# An antibody interface with a bacterial transglycosylase

The target, a bacterial transglycosylase SLT domain-containing protein: MNVWLAIWRILDFASFVEIPQEQVQIAESVCSYEWEDSDCVEALGIVWCESLGNPRVYNGVDHGHFQVNEFYWANVFGKKTWAKRYDISTNTAMAHHIYNTKGAWRLWTCGRK

The starting antibody Fv: VH: QVQLQESGPGLVKPSETLSLTCTVSGFSVSGNDLHWVRQAPGKGLEWLGVILPSDITKYNTPFTSRLTISVDTSKNQFSLKLSSVTAADTAVYYCARQRRGGFWHWGQGTLVTVSS VL: EIVLTQSPDFQSVTPKEKVTITCRASQSVDSYLHWYQQKPDQSPKLLIKHASQSLSGIPSRFSGSGSGTDFTLTINSLEAEDAATYYCQQTDGLPVTFGQGTKLEIK

This is the structural model for those sequences.
């Protein structure tokens, strides 16, 4: 599935309701990256499963649209970056680095099916 | 195809700032994890730091007060500044691109000598 | 900081022999350990990623194994061109760290 089809499906899902600008921003942010042996369609699938595309989701340990885990990653990225963990661009950049470093979606619950 | 090239002065005086630029082609500095690594003559590899998209940086502990890594997206470059250098900072400096865990693409390296 | 200790520091070897280089991590790095070859006056070259994953364009005589804290790079029939310094690297945590290097020379 190519990146344009993934973007279209997300925009189409939200196209006939008043769509939060944040959903468009998430899709644009995620698809600005190369996802190595994956693609941004699969990455957006992870985002949807983890948070329903909501950049403010917090479950006690996991933060933002990619649900980045505080215990594993807050110290790795440092205080300055972690303070911005709900910013769409920052959350996506952290998730991309995690994926790029570890090479697998199975680090996310939603990447285990 | 994919290339990284370090550039900058080969000689820096003690207490001054070492400044290097990595010019990349075949990919965008945006959306990539970009690293600096150095190697003192006859010694091993030492990781200096990384810059991620959205200007997220992480520096190796000994360098946190002296090191700045930055990106210029308009020139497709990223840069290193190391302040207050001493002879111990004499090394070959490499820029590198991380993909799927490993550093797949490296610049050819540039020797910087710190000498009074 | 995760310290990587390689063994041996230096080895003089005869062509065609099997060479084994070890890397021990001060704490578990899972499988996030990579191997590089560096020839004199050249940049490091990625040989093996994620402990044991082969790479296109790398001769099949190079293999890696291990997980957790103990890792091994094996060269199954050393060739003269394999004279180089070899480094392990972990990317499980930050800072990224390298082993101190293992220099191989041809007898």
């Amino acid at each position: 599935m190519n990146v344009w089809l993934a973007i279209w499906r997300i925009l189409d899902f939200a196209s006939f309701v008043e769509i939060p600008q944040e959903q468009v921003q998430i899709a644009e942010s995620v698809c600005s990256y190369e996802w190595e042996d994956s693609d941004c369609v699969e990455a957006l699938g992870i985002v949807w499963c983890e948070s329903l595309g909501n950049p403010r989701v917090y479950n006690g340990v996991d933060h933002g649209h990619f649900q980045v885990n505080e215990f594993y990653w807050a110290n790795v990225f440092g205080k300055k970056t972690w303070a911005k963990r709900y910013d769409i661009s920052t959350n996506t950049a952290m998730a991309h680095h995690i994926y790029n470093t570890k090479g697998a979606w199975r680090l996310w619950t939603c990447g285990r099916k | 195809q994919v290339q990284l090239q370090e550039s900058g002065p080969g000689l820096v005086k003690p207490s001054e700032t070492l400044s290097l630029t990595c010019t990349v082609s075949g990919f965008s500095v945006s959306g990539n994890d970009l690293h600096w690594v150095r190697q003192a003559p006859g010694k091993g590899l030492e990781w200096l730091g990384v810059i991620l998209p959205s200007d997220i940086t992480k520096y190796n502990t000994p360098f946190t007060s002296r090191l700045t890594i930055s990106v210029d997206t308009s020139k497709n470059q990223f840069s290193l500044k190391l302040s207050s250098v001493t002879a111990a900072d004499t090394a070959v400096y490499y820029c590198a691109r991380q993909r799927r865990g490993g550093f797949w693409h490296w610049g050819q390296g540039t020797l910087v000598t710190v000498s009074s | 900081e995760i310290v990587l200790t390689q063994s041996p520091d230096f080895q003089s070897v005869t062509p065609k022999e099997k060479v084994t280089i070890t890397c021990r991590a001060s704490q578990s790095v899972d499988s996030y350990l990579h191997w590089y070859q560096q020839k004199p006056d050249q940049s490091p070259k990625l040989l093996i990623k994620h402990a044991s994953q082969s790479l296109s364009g790398i001769p099949s005589r190079f293999s890696g194994s291990g997980s957790g804290t103990d890792f091994t790079l094996t060269i199954n029939s050393l060739e003269a061109e394999d004279a180089a310094t070899y480094y392990c690297q972990q990317t499980d945590g930050l800072p990224v760290t390298f082993g101190q290097g293992t220099k191989l020379e041809i007898k």

The site includes the target's hydrophobic Y33, V76 and F77, its acidic E34, E36 and D37, and a helical stretch bearing H97, N100, T101 and K102. Antibody residues are marked HC (heavy chain) or LC (light chain) and numbered sequentially along each chain; unmarked residues are the target's.

All structures and outcomes here are computed, and none has been tested experimentally. Each mutant is compared with the template, the best design so far.

## The heavy-chain loops

Problem: What does HC R99N do in CDR-H3?

Solution: The mutant ranks worse. Arginine forms salt bridges with E34 and E36, whereas asparagine yields no reliably placed complex. A short, neutral side chain probably offers this acidic patch too little.

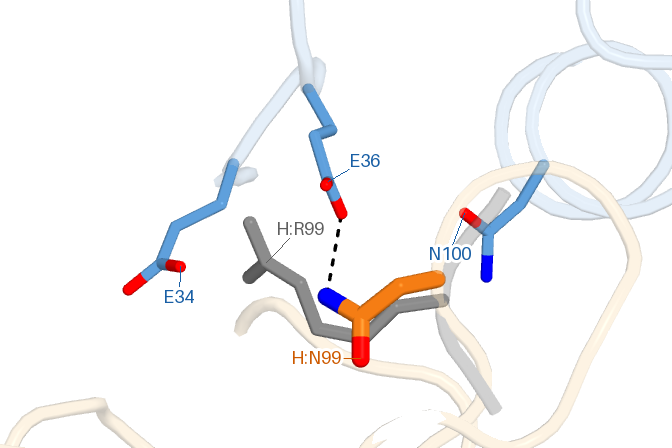
HC R99N, with the old side chain gray, the new one orange, and target residues E34, E36 and N100 blue. Dashes in these pictures mark polar contacts in a single prediction; the text counts only contacts that most of the models share.

Problem: How does HC I56S fare in CDR-H2?

Solution: It is a far poorer predicted binder. Isoleucine rests against T81 and T90; with serine, the antibody's placement becomes uncertain. Those threonines' methyl groups likely favor a larger, nonpolar neighbor.

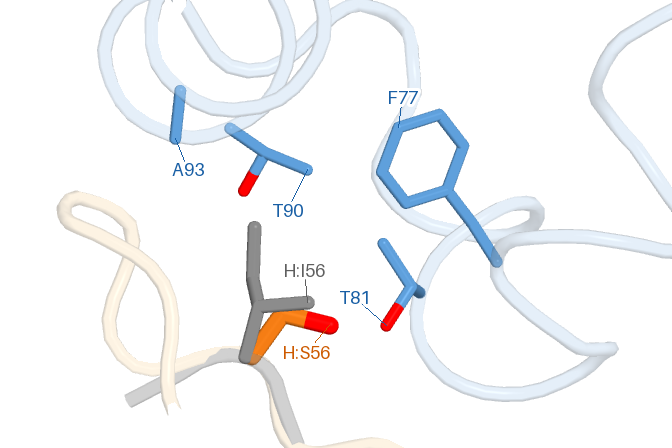
HC I56S laid onto the template's pose, with F77, T81, T90 and A93.

Problem: What about HC S54A, in the same loop?

Solution: This is a predicted gain and becomes the template. Serine only grazes S89 and T90, while alanine settles against S89, perhaps because no hydroxyl needs accommodating. Elsewhere, HC R100 gains a hydrogen bond to the E36 backbone, and HC R97 loses its salt bridge to E34.

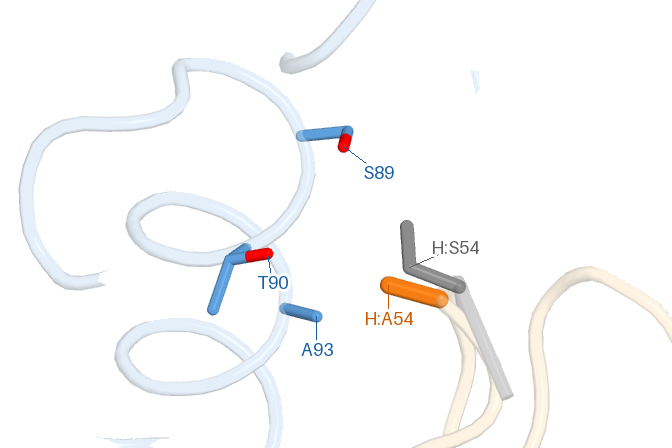
HC S54A beside S89, T90 and A93.

Problem: What follows when HC G101N adds a side chain to CDR-H3?

Solution: The predicted effect is negative. The position keeps its backbone bond to N100, but HC Q98 and HC R100 each lose one there, and HC K58 loses its bond to V76. New contacts with E34, E36 and T101 do not compensate. Glycine may permit a loop shape that asparagine disturbs.

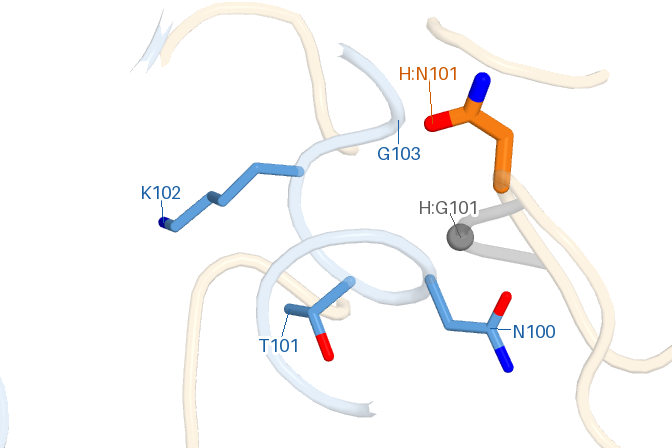
HC G101N near N100, T101, K102 and G103.

## Around the helix and the acidic patch

Problem: How does LC Y32T, in CDR-L1, compare?

Solution: It ranks better and is carried forward. Tyrosine lies against K102; the smaller threonine hydrogen-bonds to it and touches T101, apparently a better match for this polar spot. LC H50 also meets K102, although the hydrogen bonds from HC R100 to E36 and LC D92 to K102 disappear.

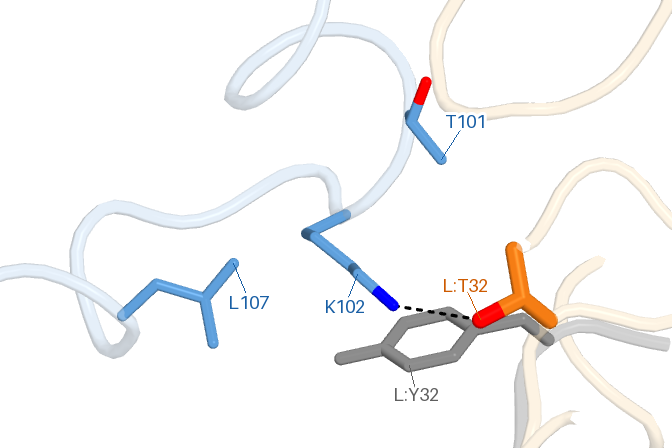
LC Y32T with T101, K102 and L107.

Problem: What is the effect of HC R97T, at the base of CDR-H3?

Solution: The predicted loss is large. Arginine can pair with E34, though that bridge comes and goes between models. Threonine makes no lasting target contact, and LC T32 loses its bond to K102. Reach, charge or support for the loop could each matter.

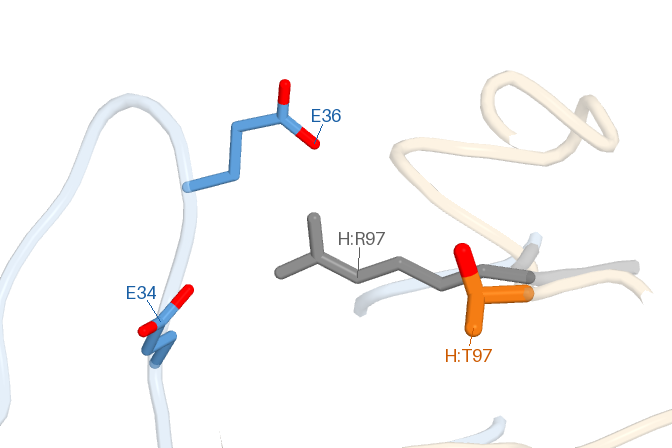
HC R97T alongside E34 and E36.

Problem: Where does HC D33V, in CDR-H1, rank?

Solution: It ranks far worse. Aspartate hydrogen-bonds to H97 and N100. Valine's side chain cannot do so, which plausibly explains why no dependable binding arrangement emerges.

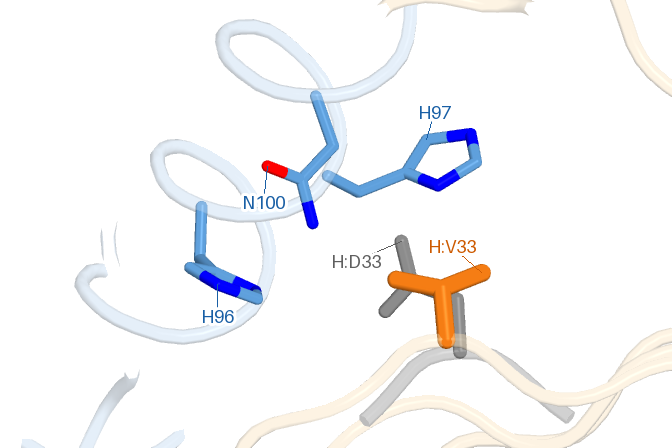
HC D33V with H96, H97 and N100.

Problem: What happens with LC D92F in CDR-L3?

Solution: The edit is predicted to diminish binding. A salt bridge to K102 gives way to simple packing against it, suggesting that this lysine prefers an opposite charge here to an aromatic ring.

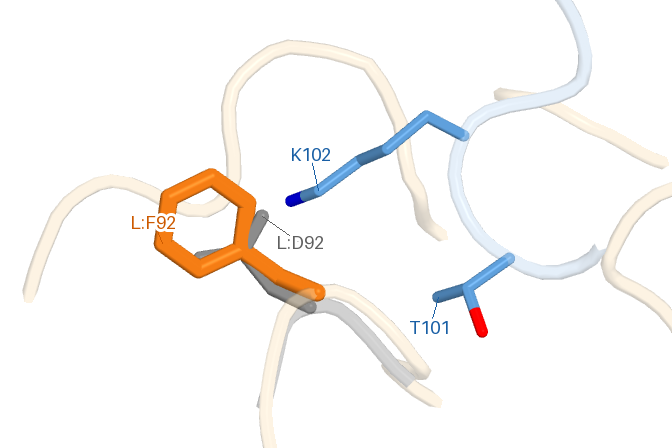
LC D92F beside T101 and K102.

Problem: What does HC L52N do in CDR-H2?

Solution: The predicted effect is strongly negative. Leucine nestles against F77 and H97, while the mutant cannot be placed with confidence. Asparagine is similar in size, so its polarity is the likely mismatch with these rings.

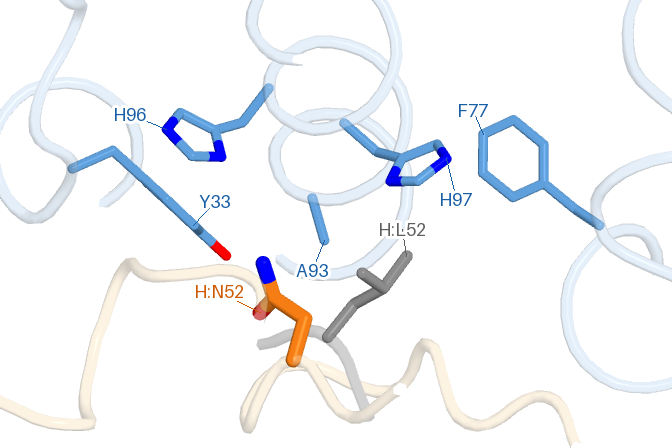
HC L52N among Y33, F77, A93, H96 and H97.

Problem: Back in CDR-L1, how does LC T32I fare?

Solution: It is a poorer predicted binder. Isoleucine touches K102 but gives up threonine's hydrogen bond to it and the contact with T101. Both side chains are beta-branched, which points to the hydroxyl as the useful feature.

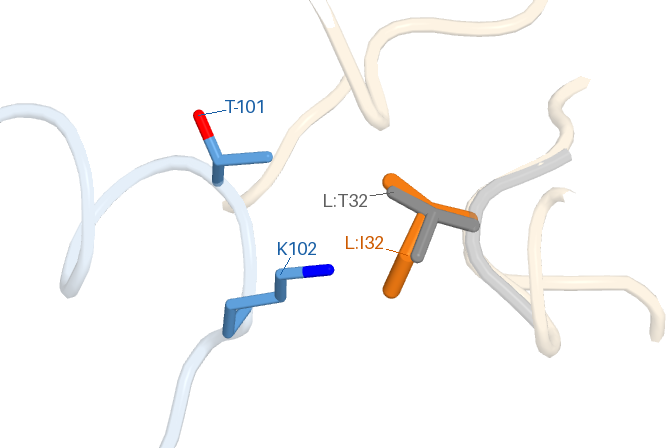
LC T32I next to T101 and K102.

Problem: What if HC R97N puts an amide at the base of CDR-H3?

Solution: The mutant ranks worse. Asparagine holds no consistent target contact in place of the E34 salt bridge, and added packing by HC D33 on H97 and HC I56 on T90 does not offset this. As with threonine, the missing length and charge may be responsible.

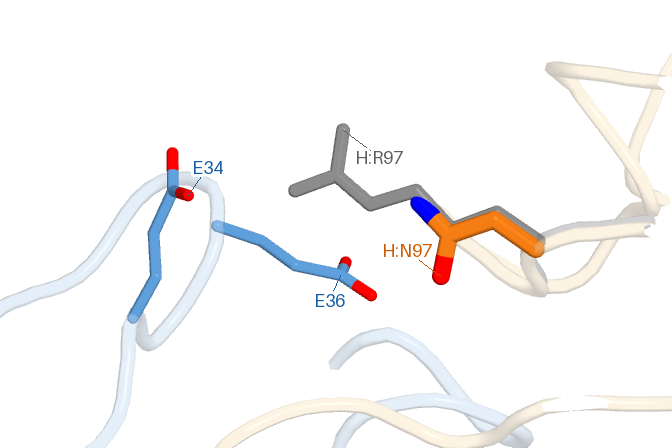
HC R97N with E34 and E36.

Problem: What comes of LC H50L in CDR-L2?

Solution: Predicted binding is about unchanged, so the template stays. Histidine and leucine both lean on K102, a contact that seems not to require the ring.

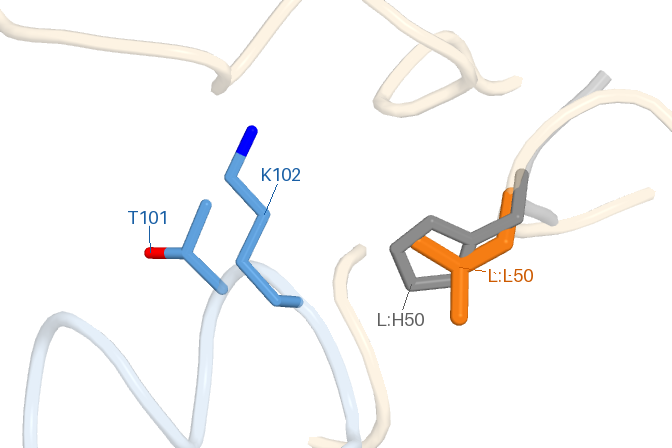
LC H50L near T101 and K102.

## Across both chains' contact surfaces

Problem: How does HC P53L affect CDR-H2?

Solution: It brings a large predicted loss. Proline sits against Y33, whereas leucine meets S89 and A93. HC I56 picks up T90, but HC A54 leaves S89, and HC K58 loses its hydrogen bonds to the N75 and V76 backbone. Proline's compact, rigid ring probably keeps the loop aligned.

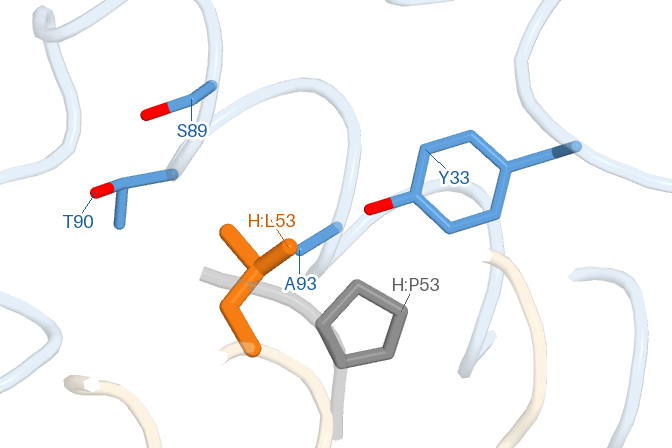
HC P53L with Y33, S89, T90 and A93.

Problem: Where does LC T32R, in CDR-L1, stand?

Solution: It ranks far worse. Threonine engages T101 and K102, but arginine leaves the complex without a trustworthy model. A long, positive side chain may both crowd and repel K102.

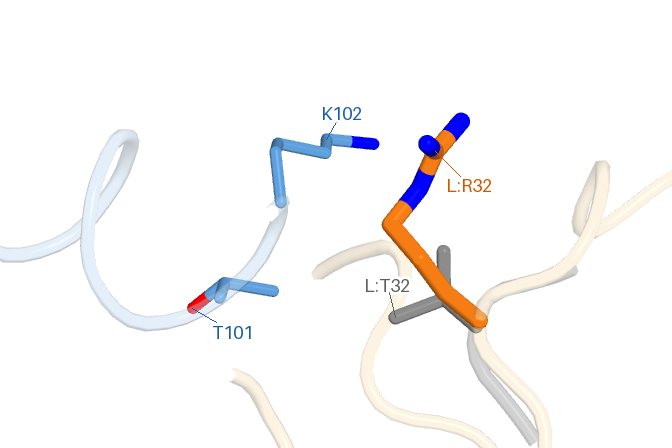
LC T32R beside T101 and K102.

Problem: What does the isomer swap LC L94I do in CDR-L3?

Solution: The predicted effect is negative. Either residue contacts V76, yet HC K58 loses its bonds to N75 and V76, while HC D33 gains packing on H97. The altered branching may shift how the heavy chain sits.

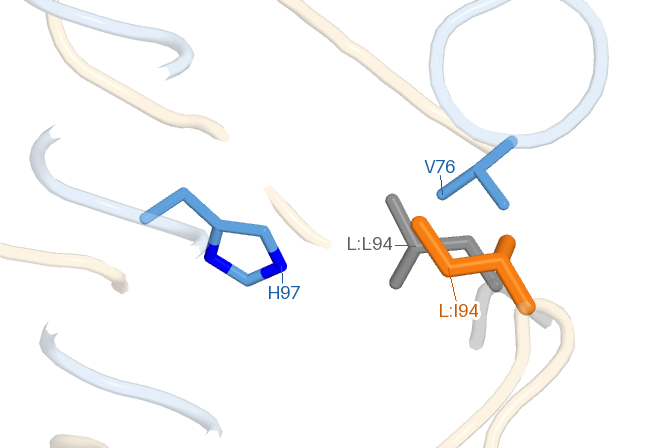
LC L94I with V76 and H97.

Problem: How does HC R99Y fare in CDR-H3?

Solution: It is predicted to boost binding and becomes the template. Tyrosine keeps arginine's packing against E36 without the salt bridge. HC G101 gains a backbone hydrogen bond to N100, while LC H50 comes off K102. Given the asparagine result, size may matter more here than charge.

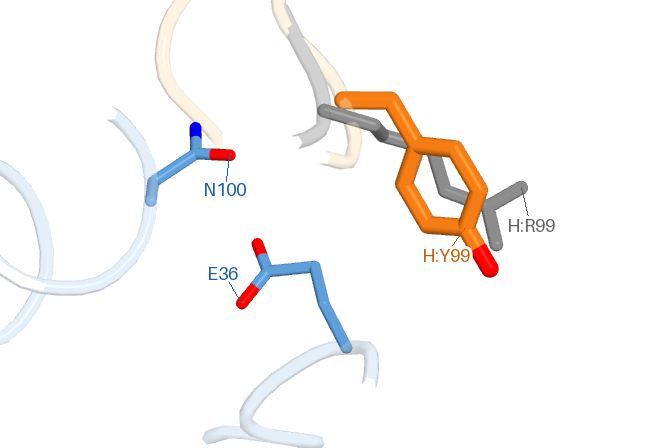
HC R99Y alongside E36 and N100.

Problem: What does LC H50P do in CDR-L2?

Solution: It ranks about the same and is not kept. In this template, histidine hydrogen-bonds to the T101 backbone. Proline has no persistent target contact, and LC D30 loses its salt bridge to R106. The contacts do not explain why these losses are tolerated.

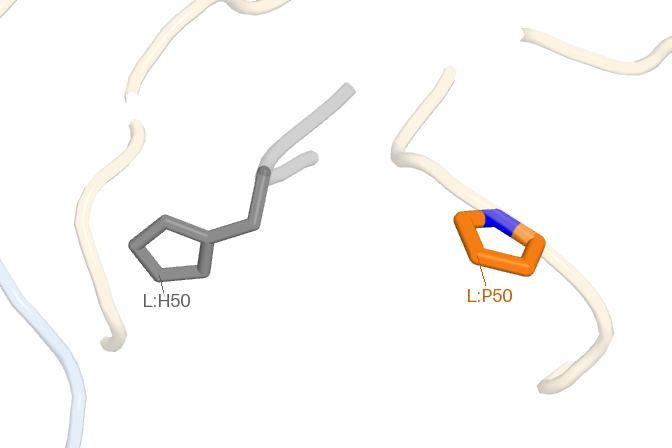
LC H50P, with the template laid onto the mutant's pose.

## The whole interface

The best design carries HC S54A/R99Y and LC Y32T, and is a far better predicted binder than the start.

Its sequence: VH: QVQLQESGPGLVKPSETLSLTCTVSGFSVSGNDLHWVRQAPGKGLEWLGVILPADITKYNTPFTSRLTISVDTSKNQFSLKLSSVTAADTAVYYCARQYRGGFWHWGQGTLVTVSS VL: EIVLTQSPDFQSVTPKEKVTITCRASQSVDSTLHWYQQKPDQSPKLLIKHASQSLSGIPSRFSGSGSGTDFTLTINSLEAEDAATYYCQQTDGLPVTFGQGTKLEIK

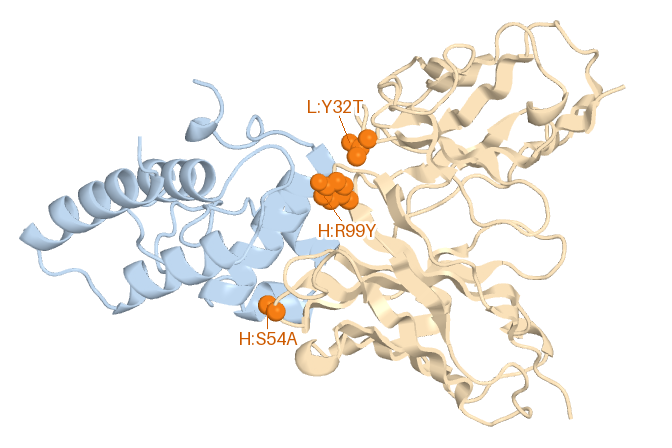
The final complex, with the target pale blue, the antibody pale orange, and HC S54A/R99Y and LC Y32T as orange spheres.

In CDR-H2, the predictions favor nonpolar side chains of fitting size: HC L52 against F77 and H97, HC P53 against Y33, HC A54 against S89 and HC I56 against T81. Nearby, LC L94 covers V76 and HC K58 bonds to the target backbone.

Along the helix, they favor short polar partners: HC D33 for H97 and N100, and the hydroxyl of LC T32 and negative charge of LC D92 for K102. HC G101 contributes through its backbone. At the acidic patch, they favor arginine at HC 97 and tyrosine at HC 99, with the unvaried HC R100 pairing with D37.

LC 50 tolerates both replacements tried. The predictions argue against polar replacements for HC L52 or HC I56, leucine at HC 53, isoleucine at LC 94, hydrophobic replacements for HC D33 or LC D92, short side chains at HC 97 or HC 99, and added bulk at HC G101 or LC T32.